The binder covered a largely hydrophobic surface of an esterase, where several helices flank an exposed β-strand and charged and polar side chains line the rim.

Target sequence: MAFIEEELKPEIESELPIDSGRRTLFGHSLGGLFALHVLFTRPAAFRTYIAGSPSIHWNERPLREAERQFVSRLERETLNIDLLLAAGELEKSHPSRINANARELAERLSPLAGCGLHVEFKEFEGEGHVSVLPALISRAVRFASRR

Starting binder, a 92-residue miniprotein: SRYRLFVVFPPDVSPELVRRIADALREELGMRAYEERLPGFIVLPVVPPDGEIDERLLDRFNEVVSDVMVEDGLEDEYGPDATVVAMLYPRR

Structure prediction before any mutation:
């Protein structure tokens, strides 16, 4: 499915001088799931992906399949990608497993450091699903500004 | 530099919620918004008036969207809800 790349990436790149080597995609909650979907299906579209409190439980099986294809691709070709997975600490009491799913994903992807994928997981102490956003945005900006 | 901000919704979102968020973004931040439907998502891309995106604009964008969501009670239960997504395209 190429509609996301057709709608988002080409229109921007065709009209303005953009540093395409430094693009960042940031999403929270359902937007975090969206960012992971883009990473796994179009990994070269952005240099940095930030998925805050990602709603992995909402679309778990299709995301896992996309993850497998992404891992296979990354092992065959080197990319330079930064991924931040994050959640508020207080979300861990919710049955949707947002924190656990994000942490487990970071753990599954961590062996790919030799293939050009840098993964971090951050849990924000004392924050809930919505209250995490100010801290998450501040961290996202700093994470996207790294080398 | 041109940047893109958008809100992502589940495919069964109320059209009224989408309109209220679009209206709030236009009124509070001067942003133009339009709706696109994608498999598994409804996306509301927004165009900021001058194209410059920084931490402050992201905070304001998130605050405006979150205020509408709180009014509807849609942030609780951690179910499918509207959320902020940003693409950041730093200048050369």
């Amino acid at each position: 499915m190429a509609f996301i790349e057709e709608e988002l990436k080409p229109e921007i790149e065709s009209e303005l001088p953009i540093d395409s080597g430094r693009r960042t995609l940031f999403g929270h909650s359902l937007g975090g799931l969206f960012a992971l979907h883009v990473l796994f299906t179009r990994p070269a579209a952005f240099r940095t992906y930030i998925a805050g409190s990602p709603s992995i439980h909402w679309n778990e099986r299709p995301l896992r399949e996309a993850e497998r294809q992404f891992v296979s691709r990354l092992e065959r070709e080197t990319l330079n990608i930064d991924l931040l997975l994050a959640a508020g600490e207080l979300e861990k009491s919710h049955p949707s497993r947002i924190n656990a799913n994000a942490r487990e994903l970071a753990e599954r992807l961590s062996p790919l450091a030799g293939c050009g994928l840098h993964v971090e997981f951050k849990e924000f102490e004392g924050e809930g699903h919505v209250s995490v956003l100010p801290a998450l945005i501040s961290r996202a900006v700093r994470f996207a500004s790294r080398r | 530099s041109r940047y893109r901000l958008f809100v992502v919704f589940p495919p069964d979102v109320s059209p009224e919620l989408v309109r209220r968020i679009a209206d709030a973004l236009r009124e509070e931040l001067g942003m133009r918004a339009y709706e696109e439907r994608l498999p598994g998502f409804i996306v509301l891309p927004v165009v900021p008036p001058d194209g410059e995106i920084d931490e402050r604009l992201l905070d304001r964008f998130n605050e405006v969207v979150s205020d509408v969501m709180v009014e509807d009670g849609l942030e609780d239960e951690y179910g499918p809800d509207a959320t902020v997504v940003a693409m950041l395209y730093p200048r050369r």

Every structure and binding outcome here was computed, with nothing measured.

At the start, the binder's fourth strand paired with target T24, F26 and H28 through backbone hydrogen bonds, while binder V8, F41 and V85 covered the patch around target L30 and F34. Each mutant was built from, and compared with, the best design so far, called the incumbent. Substitutions are always in the binder.

## Mutant 1: P80M, L88Q

This pair left predicted binding about the same. Loop residue 80 traded target W58 for H129, while Q88, in the fourth strand, lost the leucine's packing and backbone bond with target T24. The starting design remained the incumbent.

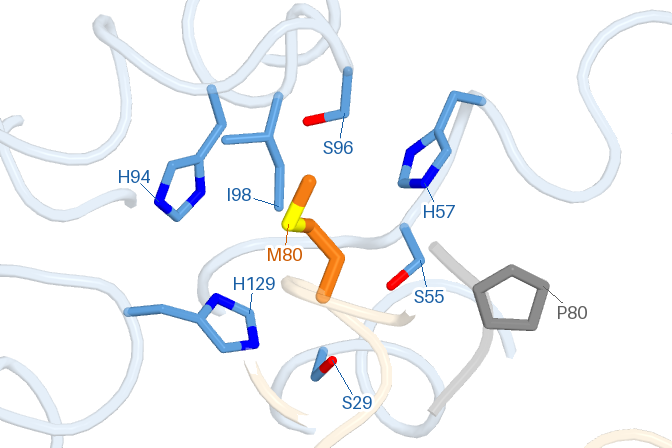
P80M near target S29 and H129, with the old side chain in gray, the new in orange and target residues in blue. In every panel, a dashed line is a polar contact in that particular model; only those that persist from model to model count as bonds in the text.

## Mutant 2: F41E, R92M

The mutant was less likely to bind, by the model, and had no reliable placement. F41 had covered target L30, L33 and F34, a greasy site probably ill suited to a carboxylate. Methionine also lacks the polar group of R92, which had hydrogen-bonded to the target's I18 backbone.

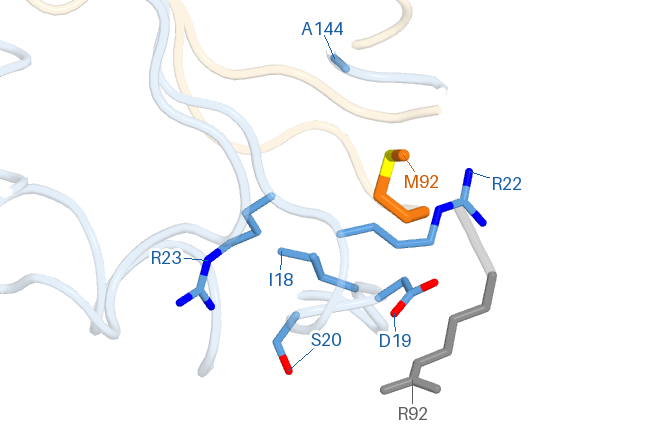
R92M near target I18 and D19, overlaid on the earlier pose.

## Mutant 3: S1G, F9D, E77H

These substitutions were computed to be strongly unfavorable, leaving the pose uncertain. S1 and E77 had no steady target contacts and F9 only grazed target L30, so the contacts explain little. Aspartate in the first strand may have disturbed the binder's own fold.

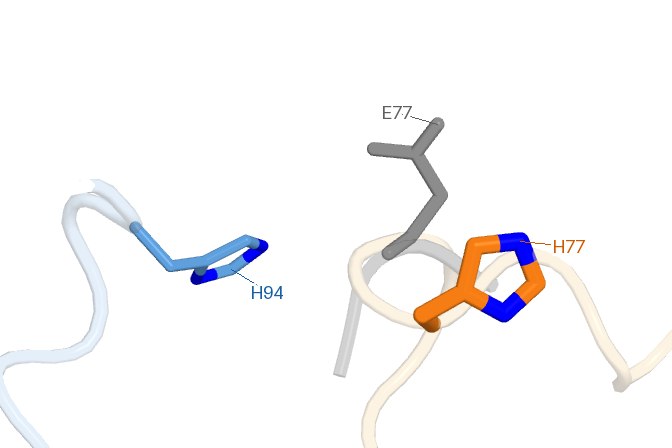
E77H near target H94, overlaid on the earlier pose.

## Mutant 4: E36R, T83G

The model made this mutant more likely to bind. E36, in the second strand, had sat near the like charge of target E7, whereas R36 formed a salt bridge with target E11, plausibly turning repulsion into attraction. G83 gave up the threonine's hydrogen bond to target H28 and only brushed that strand's end. Neither substitution was tested alone, and both entered the new incumbent.

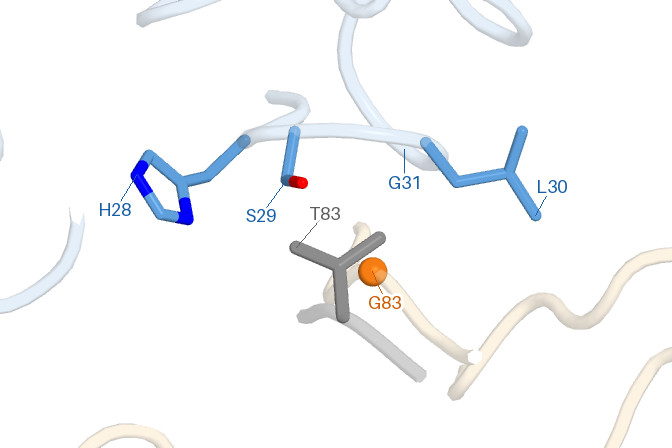
T83G beside target H28, S29, L30 and G31.

## Mutant 5: Y3F, P39I, V84P

The combination was computed to be roughly neutral. Binder position 3 still made no steady contact, but I39 newly reached target L8, F34, H37 and V38. Proline has no amide hydrogen, and P84 lost the backbone bond to target H28. The pose shifted, separating binder N62 from target L133 and binder Y78 from target E91 and H94. Gains and losses may have cancelled, and the incumbent stayed.

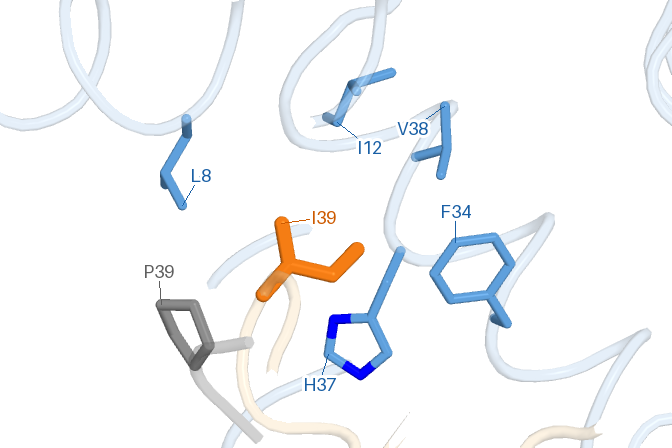
P39I near target L8, F34, H37 and V38, with the old binder overlaid on the new pose.

## Mutant 6: G40F, M87A

Together these were computed to be strongly favorable. Loop residue G40 had made no steady contact, while F40 lay against target H37, N59 and P62. In the fourth strand, A87 kept the methionine's contact with target F46 and exchanged L25 for L8. Binder Y34 also gained a hydrogen bond to target E7, and binder V43 met target F3. The ring probably added useful surface, and alanine may have eased the fit. This became the incumbent.

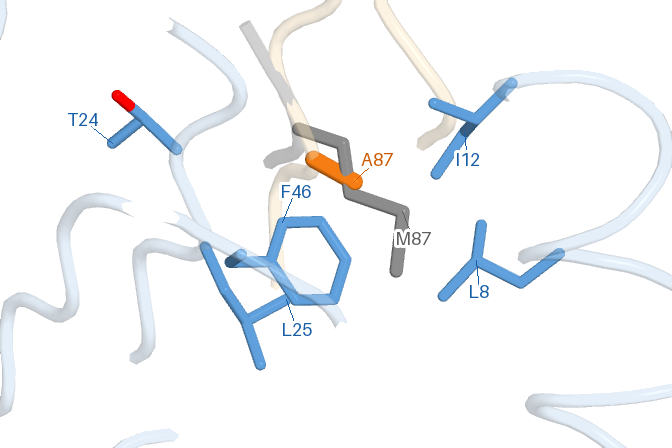
M87A among target L8, I12, L25 and F46.

## Mutant 7: F9R, E77F, L88K

By the model, this mutant was far less likely to bind, and its position was unresolved. F9 and E77 had only skimmed target L30 and H94, respectively, while L88 had paired with target T24. Putting charges into two hydrophobic strand positions may have been costly.

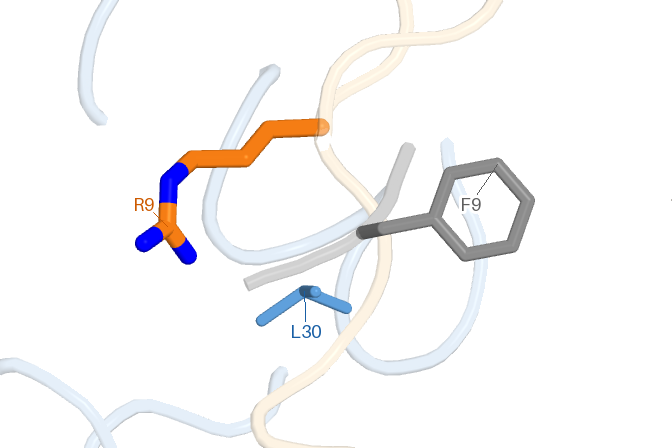
F9R near target L30, overlaid on the earlier pose.

## Mutant 8: E55Y, E77Q, P80W

The computed effect was highly unfavorable, with no dependable pose. Both glutamates had been marginal to the interface, but P80 had rested on target S55 and W58. Tryptophan may have been too bulky there, although methionine had been tolerated in an earlier background.

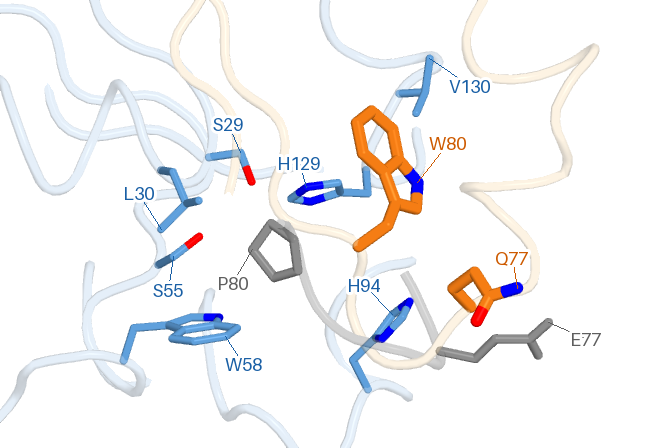
P80W and E77Q near target S55, W58, H94 and H129.

## Mutant 9: R4E, V84I

Binding became much less likely in the model, which could not settle on a placement. R4E put a negative charge in the first strand, near the target's acidic rim, and may have introduced repulsion. V84I enlarged the residue paired with target H28, so its role cannot be excluded.

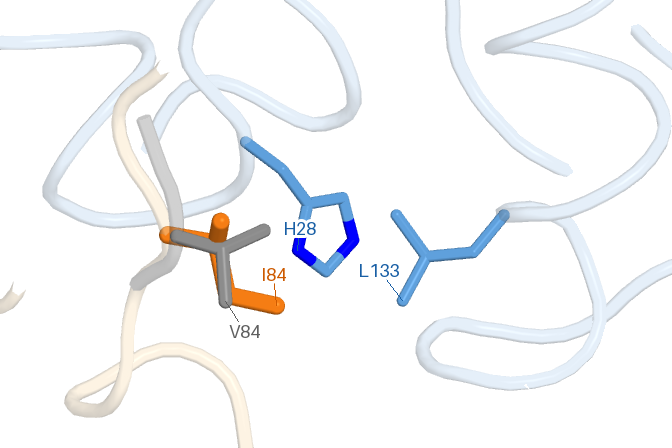
V84I near target H28 and L133.

## Mutant 10: F40M, D81S

This pair was computed to be very unfavorable and gave no trustworthy complex. D81 had scarcely contacted target L30, which makes the loss of the F40 ring the likelier cause. Flexible methionine may cover target H37, N59 and P62 less well.

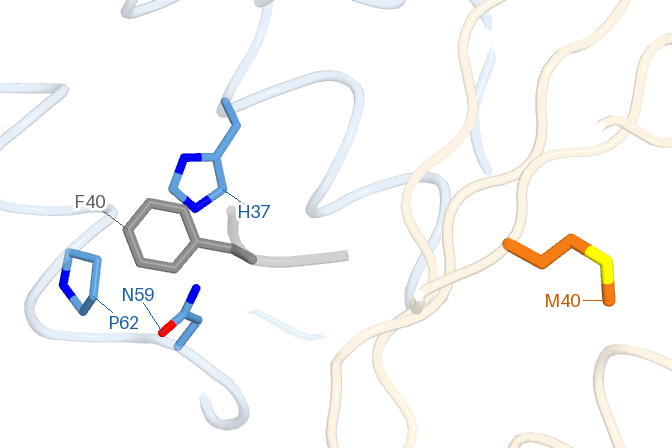
F40M near target H37, N59 and P62, overlaid on the earlier pose.

## Mutant 11: F6W, D81M, P90L

The modelled likelihood of binding fell sharply, and the pose became doubtful. F6 had nestled against target F3 and F34, P90 had rested on target R22, and D81 had been peripheral. Crowding by tryptophan or a loosened tail could account for it.

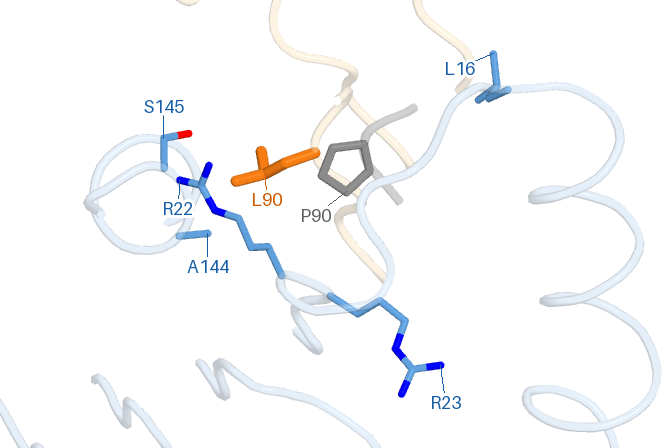
P90L near target L16, R22 and R23.

## Mutant 12: G79Q, V84M

Here the model judged binding far less likely and offered no firm placement. G79 had made no steady contact, but glycine permits loop shapes that glutamine resists. The longer M84 may also have disturbed the pairing with target H28.

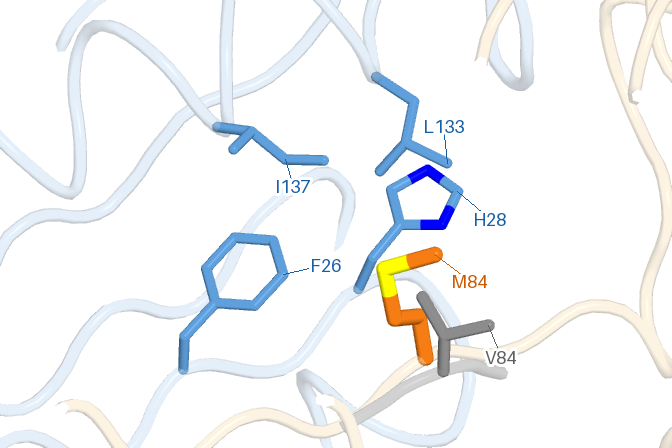
V84M near target F26, H28, L133 and I137.

## Mutant 13: R2M, V8L

These substitutions proved strongly unfavorable in the computation, with the complex poorly defined. R2 had lacked a steady partner, whereas V8 had fitted against target L30, G31 and F34. Leucine is just as hydrophobic, but its extra length may not have fitted.

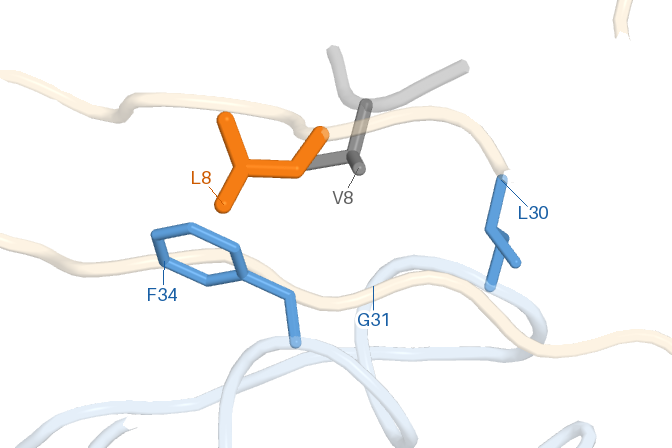
V8L near target L30, G31 and F34, overlaid on the earlier pose.

## Mutant 14: F6V, R92Y

The mutant was much less likely to bind, by the model, and had no convincing pose. Valine probably could not replace the F6 ring against target F3 and F34. R92 had been only lightly touching target D19, leaving little contact for tyrosine to disrupt.

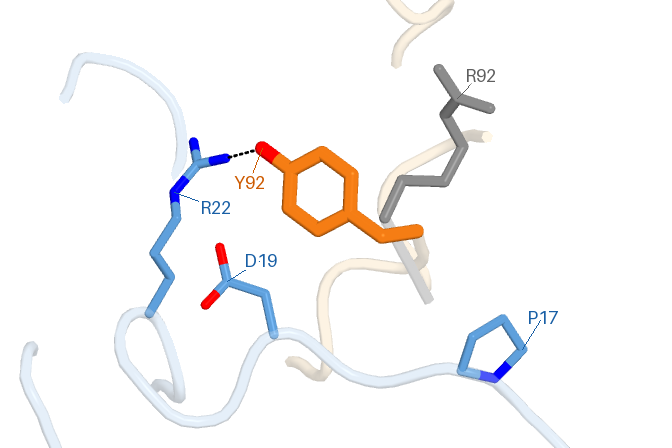
R92Y near target P17, D19 and R22.

## Mutant 15: N62I, D81P, R92H

This set was computed to be favorable. On the binder's second helix, position 62 switched from target I137 to L133, now offering a nonpolar partner. P81 settled on target W58, where aspartate had merely grazed L30, and binder P80 moved from target S55 and W58 to H129. H92 extended a faint contact with target D19 across P17, I18 and D19. Better packing at the edges plausibly helped, and all three entered the incumbent.

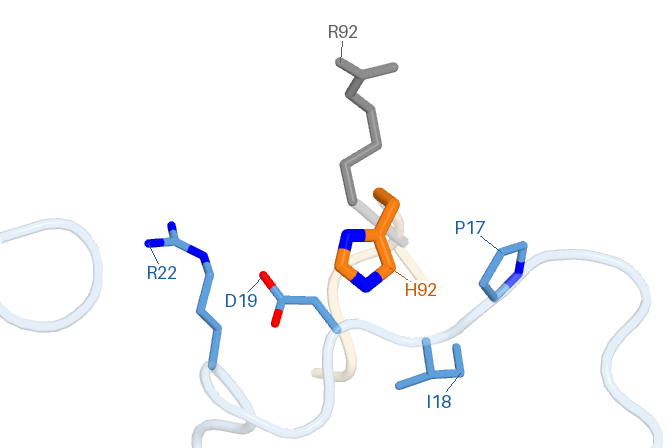
R92H beside target P17, I18, D19 and R22.

## Mutant 16: R2K, A87W, L88E

By the model, binding was far less likely. K2 reached target L16, W87 touched target T24 as well as F46, and E88 kept the backbone bond to T24. However, binder R4 lost its salt bridge with target E11, binder P45 left target F3, and binder Y89 left target R23. The large indole may have displaced these contacts.

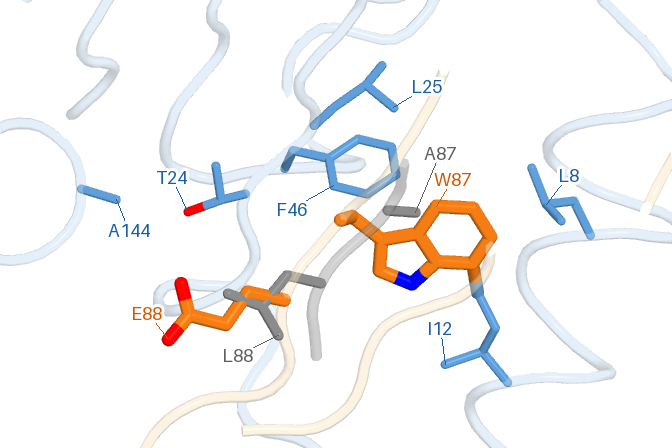
A87W and L88E near target L8, T24, L25 and F46.

## Mutant 17: F9L, A87F

The pair was computed to be strongly unfavorable. L9 skimmed target L30 just as F9 had. F87 added target L8, I12 and L25 to alanine's contact with F46, but the binder's tail suffered: Y89 left target F46, P90 lost its backbone bond to target D19, and R91 left target L16. As with tryptophan, bulk at 87 seemed to cost contacts nearby.

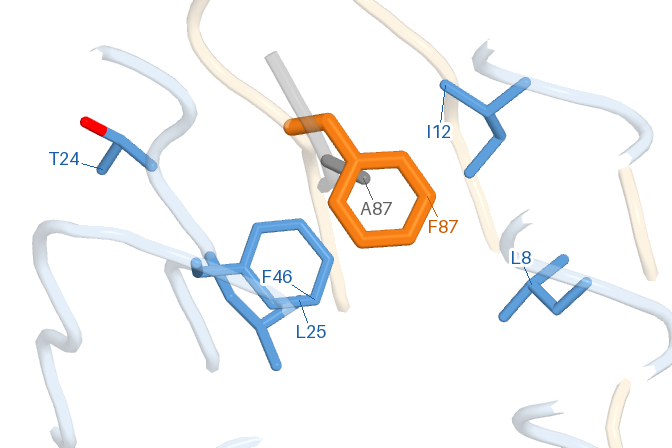
A87F among target L8, I12, L25 and F46.

## Mutant 18: D59R, L88M

The model found this mutant about as likely to bind as the incumbent, which was kept. R59 gave the second helix a new contact with target I137, and M88 packed against target T24 while preserving the backbone bond. Tail contacts with target L16 and D19 were lost, perhaps offsetting those gains.

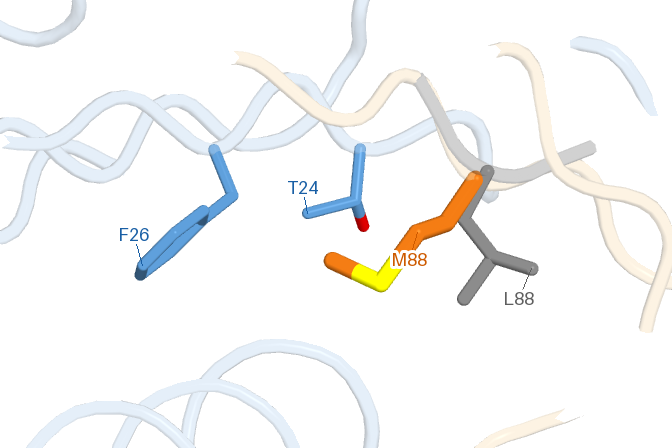
L88M beside target T24 and F26.

## What the target wants

The best design was mutant 15, carrying E36R, G40F, N62I, D81P, T83G, M87A and R92H. Its interface was confidently predicted, and by the model it was far more likely to bind than the start.

Final binder: SRYRLFVVFPPDVSPELVRRIADALREELGMRAYERRLPFFIVLPVVPPDGEIDERLLDRFIEVVSDVMVEDGLEDEYGPPAGVVAALYPRH

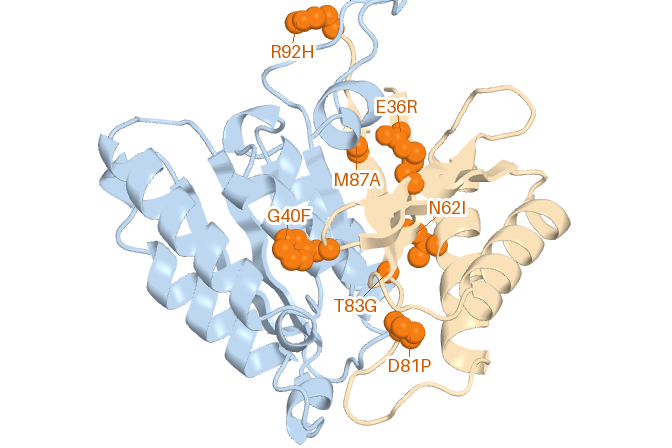
The final complex, with the target in pale blue, the binder in pale orange and side chains that differ from the start as orange spheres.

Substitutions always came in groups, so preferences at single positions are inferences. The predictions favored a strand pairing binder V84, A86 and L88 with target H28, F26 and T24, with a small side chain at 87 facing target F46. Beside it they favored closely fitted hydrophobic residues: binder F6 on target F3 and L8, V8 and F41 on target L30 and F34, and an aromatic ring at 40 on target H37, N59 and P62.

At the edges, the model preferred positive charges at binder 4 and 36, facing target E11 and E7, nonpolar I62 and P81 on target L133 and W58, and a tail lying along target L16 to D19. It argued against acids at binder 4 or 41, resizing 6 or 8, longer side chains at 84, and aromatic bulk at 87, where extra contacts came with losses nearby.